Client: The target is a cupin domain-containing protein: MNANVAEQGRAAWPDSIRKEFDANQFNGRVGTRLLSETDRVRVWEIRLAPGERIGFHRHVLDYFWTAVTPGRAQSHAEDGTIVEAIYSAGETRHFVYGKGEYKIHDLENVGDSDLWFTTVEFLDSASAPLELGHDRQSETSSERDGSRSTLEL

The starting minibinder is: SEEEEIRTLRQHLEQVEEILRHYPRGSEAYRQIAELYDQMDEAVRRRDPRYYHRNEKILRKIYLILLQQSGQPQARRDAETVLEMLRFFGP

Consultant: Every structure and outcome here is computed, not measured in an assay.

Client: For the first step, tell me whether P91R affects binding.

Consultant: It doesn't appear to in the predictions, so the starting design remains our template, the best so far. The binder's Pro91, in its closing loop, rests against the target's Trp65, Tyr87, Leu107 and Phe117. Arginine keeps Tyr87 and forms a salt bridge with target Glu91, but nears the like-charged Arg93. Gains and losses may cancel.

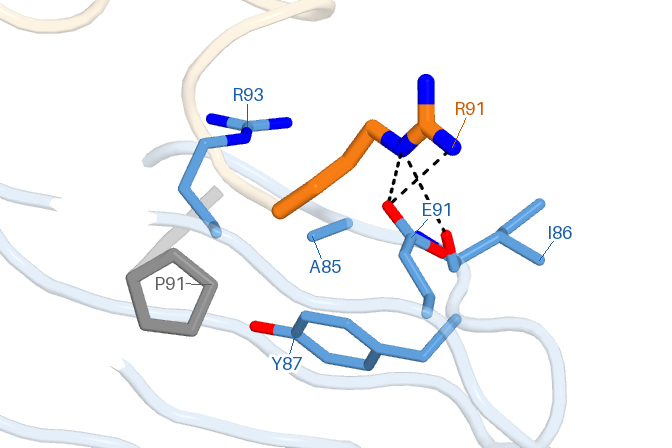
P91R near target Tyr87, Glu91 and Arg93, with the old side chain overlaid in gray, the new in orange and target residues in blue. These views use one predicted model apiece and draw its polar contacts as dashes; the description keeps to bonds found in a majority of the models.

Client: What would you expect from R60D with P91S?

Consultant: Weaker predicted binding, with no reliable placement. The binder's Arg60, in helix 3, pairs with target Asp79 and hydrogen-bonds to Thr81. Aspartate could repel Asp79, while serine offers little nonpolar surface. Either might be responsible.

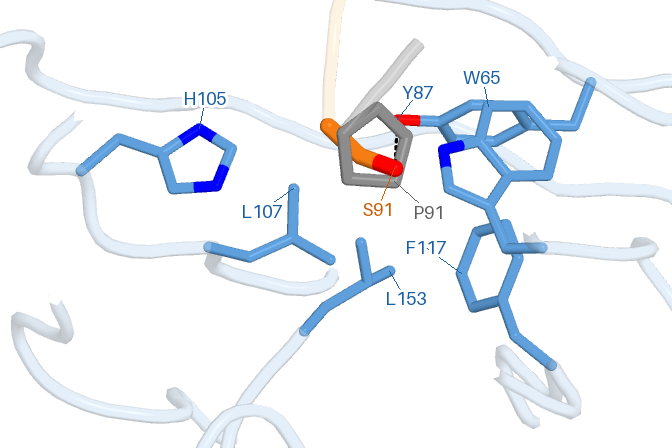
P91S near target Trp65, Tyr87 and Leu107.

Client: E5Q with P91V would impair recognition. True?

Consultant: Not true; predicted recognition improves, making this the template. In helix 1, Gln5 replaces a salt bridge to target Arg93 with simple packing. Val91 nestles against target Ser75, His105 and Leu107, and its backbone hydrogen-bonds to Tyr87 as well as Trp65. That fit looks favorable, but the credit can't be divided.

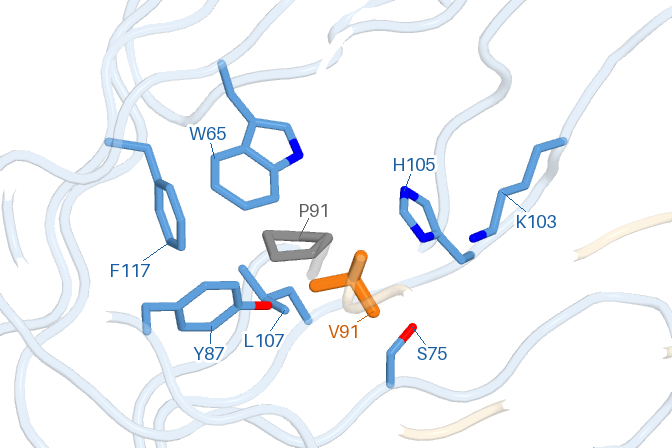
P91V among target Trp65, Ser75, Tyr87, His105 and Leu107.

Client: Would an L83M variant beat the template?

Consultant: Probably not; they're predicted to be even. The binder's Leu83, in helix 4, has no consistent target contact, and methionine only grazes the target's Thr81 to Val83 strand. The template stays.

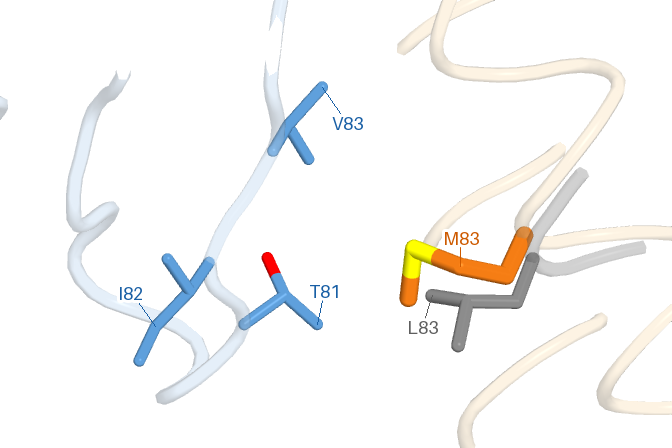
L83M beside target Thr81, Ile82 and Val83.

Client: Does R60G affect binding?

Consultant: It seems to: predicted binding weakens sharply, and the binder's placement becomes uncertain. Glycine has no side chain to reach target Asp79 or Thr81, and it may also loosen the helix.

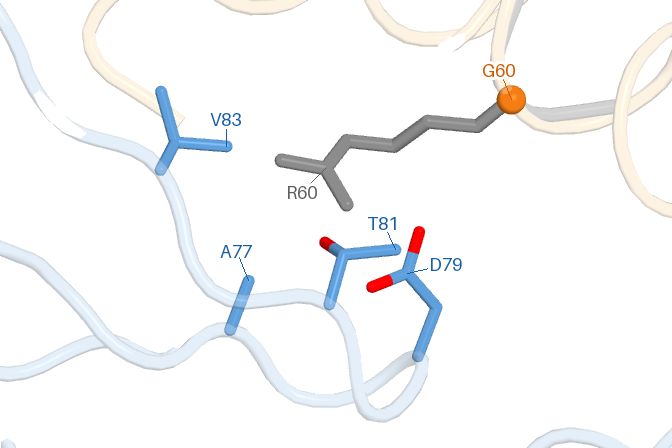
R60G overlaid on the template's pose, near target Asp79 and Thr81.

Client: What should P49S with R50W do to binding?

Consultant: Probably weaken it; the prediction finds no dependable arrangement. In the loop before helix 3, Pro49 skims target His94 and Arg50 lies against Val96. Losing proline's rigidity or arginine's flexible, charged reach could each matter.

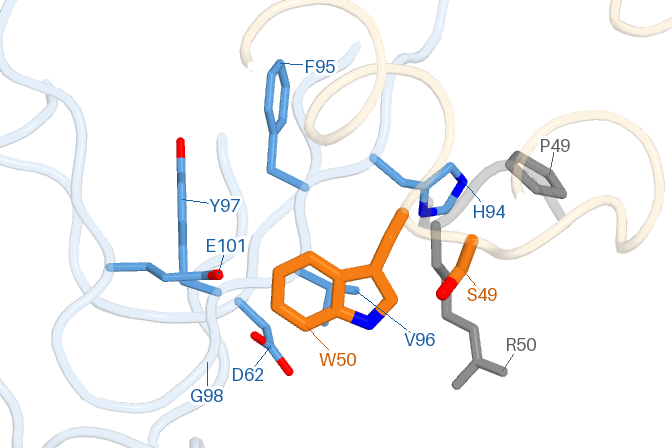
P49S and R50W overlaid on the template's pose, near target His94 and Val96.

Client: L64S with Q68H would impair recognition. True?

Consultant: Not true; predicted recognition improves, and both carry forward. In helix 3, Leu64's packing against target Asn2 and Val5 gives way to serine brushing Met1. His68 loses glutamine's hydrogen bond to Asn2, keeping only light contact. Binder Gln5 swaps its Arg93 contact for a hydrogen bond to the target's Thr92 backbone, but the contacts don't clearly explain the gain.

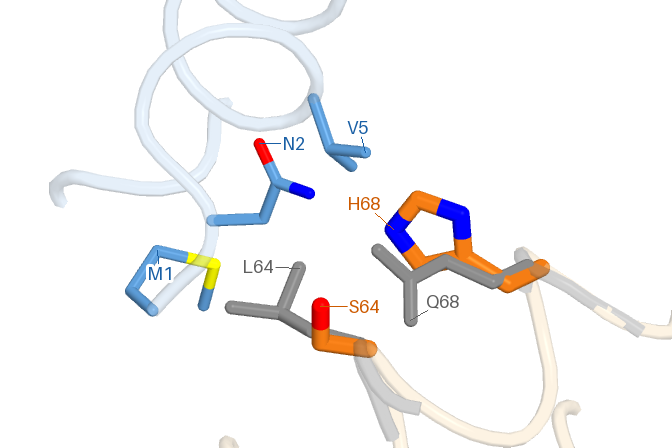
L64S and Q68H near target Met1, Asn2 and Val5.

Client: Would H68N with V91W beat the template?

Consultant: Probably not; it's predicted to fall far short, without a trustworthy pose. Tryptophan may be too bulky for valine's place among target Trp65, Tyr87, His105 and Leu107. The binder's His68 only grazes the target, but its replacement could contribute.

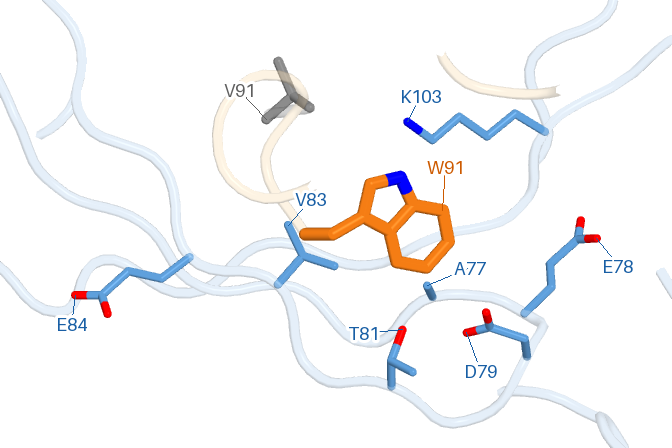
V91W overlaid on the template's pose, near target Val83, Glu84 and Lys103.

Client: Tell me whether R60Y affects binding.

Consultant: It seems to: predicted binding drops steeply, and no convincing complex emerges. Tyrosine is large and can hydrogen-bond, but cannot form a salt bridge with target Asp79. Alongside glycine's result, this suggests arginine's charge and reach matter more than bulk.

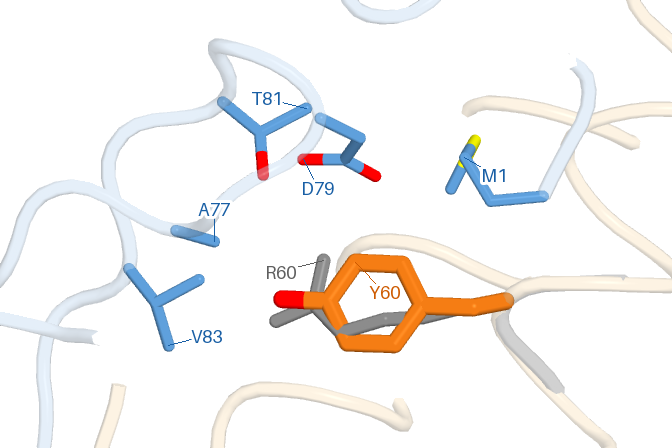
R60Y overlaid on the template's pose, near target Asp79, Thr81 and Val83.

Client: What would you expect R50M to do?

Consultant: Probably weaken predicted binding. Methionine still contacts target Val96 and adds His94, but the backbone hydrogen bond with Val96 disappears. Binder His53 also loses target Tyr97, and Gln5 loses Thr92. Nonpolar packing alone apparently cannot replace arginine.

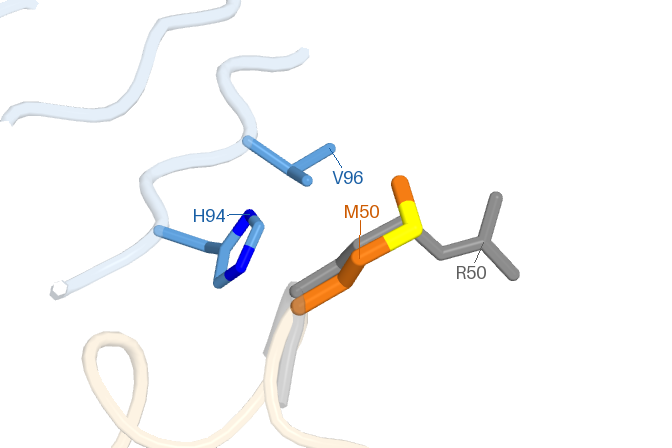
R50M against target His94 and Val96.

Client: K61V would impair recognition. True?

Consultant: True; predicted recognition is severely impaired, leaving the pose uncertain. The binder's Lys61 has no lasting target contact, so contacts don't explain this. Valine's branched side chain may suit helix 3 poorly.

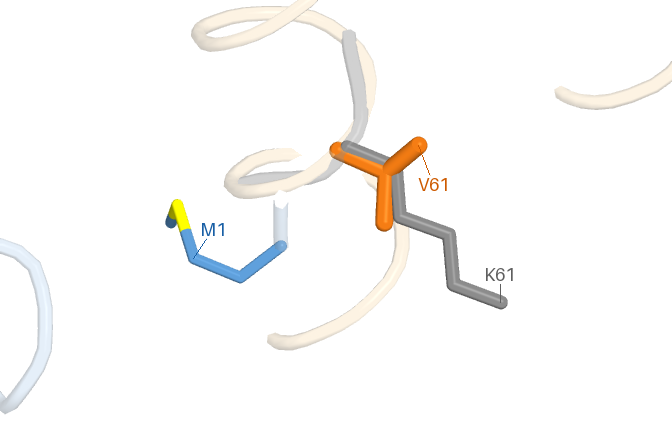
K61V overlaid on the template's pose, near target Met1.

Client: Would K57Q beat the template?

Consultant: Probably not; they're predicted to be level, so lysine stays. From helix 3, Lys57 only brushes target Tyr97, Glu101 and Tyr102, and glutamine still brushes Tyr97. Binder Arg87 loses its salt bridge to target Glu84 with no evident net cost.

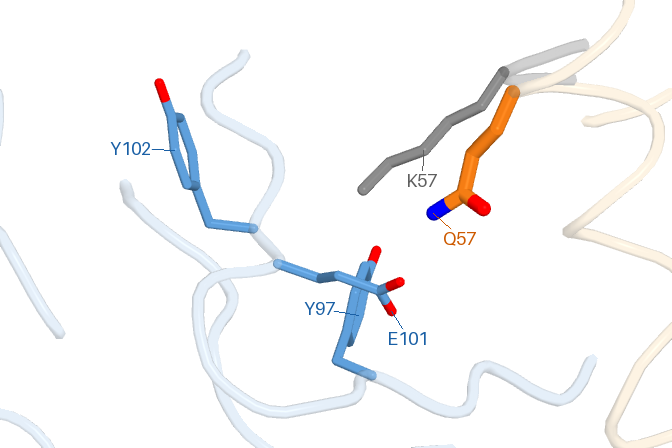
K57Q near target Tyr97, Glu101 and Tyr102.

Client: Does S64E with L67F affect binding?

Consultant: It seems to: predicted binding is much weaker, with no settled placement. Binder Ser64 and Leu67 lightly touch target Met1 and Val5, respectively. Added charge or aromatic bulk might fit badly there, but the two can't be separated.

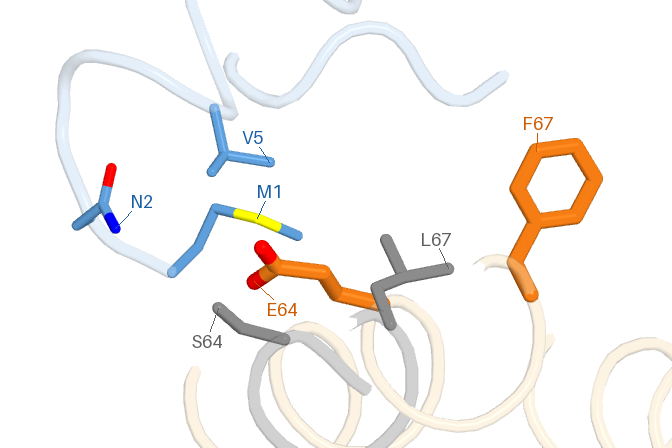
S64E and L67F near target Met1, Asn2 and Val5.

Client: What should F88R do to binding?

Consultant: The predictions say weaken it. Phe88, in helix 4, lies against target Arg93 and hydrogen-bonds to it through its own backbone. Arginine keeps only a glancing contact, plausibly because two positive charges make poorer neighbors than an arginine and an aromatic ring.

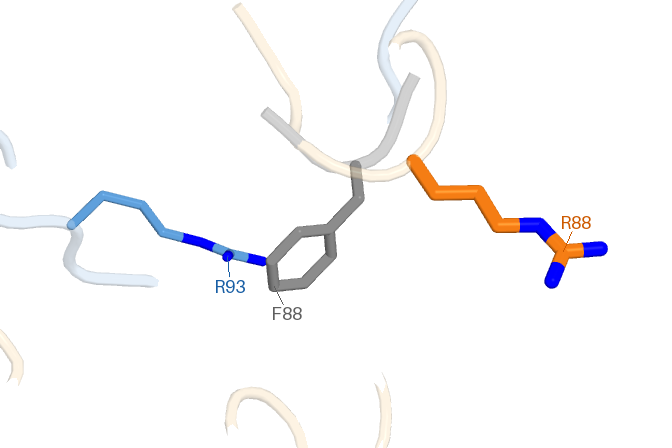
F88R beside target Arg93.

Client: Y52N would impair recognition. True?

Consultant: Not true; predicted recognition improves, giving a new template. Tyr52, in helix 3, has no regular target contact, whereas the small, polar asparagine hydrogen-bonds to the target's His94 backbone and sits against Phe95. The binder also shifts: its Lys57 pairs with target Glu78 and its Leu83 meets Val83, while its Tyr51 leaves Val96. The gain may reflect this whole rearrangement.

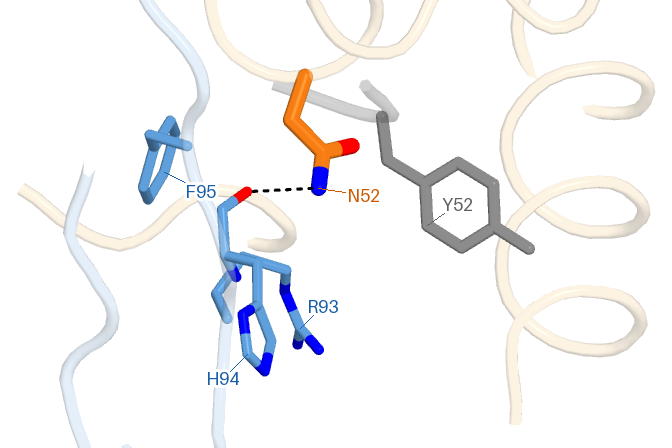
Y52N beside target Arg93, His94 and Phe95.

Client: Would R50G with V91F beat the template?

Consultant: Probably not; it's predicted to fall well short. Glycine gives up arginine's packing against target Val96 and Tyr97. Phenylalanine keeps target Tyr87, His105 and Leu107 but loses valine's contacts with Ala73 to Ser75 and Val83 to Ala85. Binder Asn52 also loses its hold on target His94 and Phe95. Neither substitution can be blamed alone.

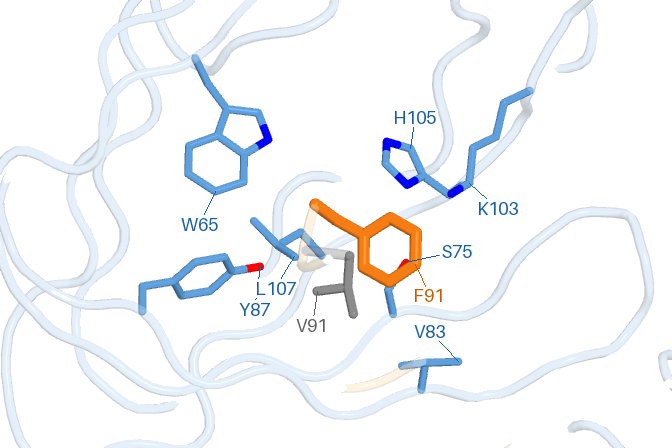
V91F among target Tyr87, His105 and Leu107.

Client: Tell me whether S64L affects binding.

Consultant: It seems to: predicted binding improves, and leucine is kept. Serine merely skims target Val5 and Thr81, while leucine sits firmly against both, probably by filling the gap with nonpolar surface. This hints that Q68H drove the earlier paired gain, though the pose has since shifted.

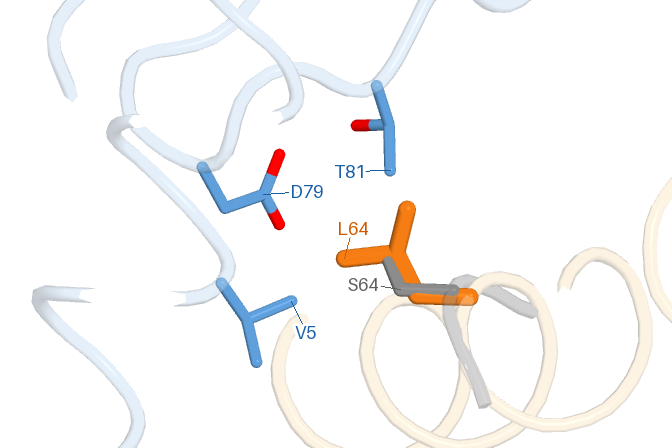
S64L against target Val5 and Thr81.

Client: Which design is best overall?

Consultant: This one, carrying E5Q, Y52N, Q68H and P91V, with Leu64 restored. It is predicted to bind far better than the start, through a confidently modelled interface: SEEEQIRTLRQHLEQVEEILRHYPRGSEAYRQIAELYDQMDEAVRRRDPRYNHRNEKILRKIYLILLHQSGQPQARRDAETVLEMLRFFGV

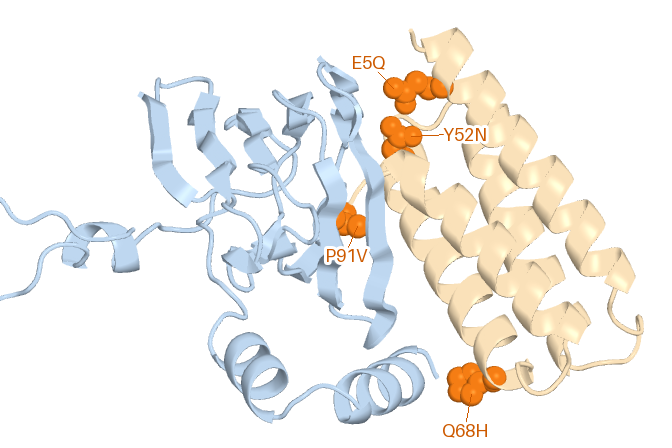
The final complex, with the target pale blue, the binder pale orange and side chains that differ from the start as orange spheres.

Client: So what does this target want from a binder?

Consultant: Along helix 3, the predictions favor a long, positive Arg60 by target Asp79 and Thr81, a small, polar Asn52 reaching the His94 backbone, and a nonpolar Leu64 against Val5 and Thr81. They also favor binder Arg50 by target Val96, Tyr97 and Glu101, and an aromatic Phe88 against target Arg93. A compact, nonpolar Val91 appears to suit the hollow around target Ser75, Val83 and Leu107, though it only arrived in a paired substitution.

They argue against replacing the binder's Arg60 or Arg50, a positive charge at position 88, and valine at 61, even though that position makes no steady contact. Large aromatics at 91, and glutamate at 64 with phenylalanine at 67, also look unfavorable, but that evidence comes only from paired substitutions.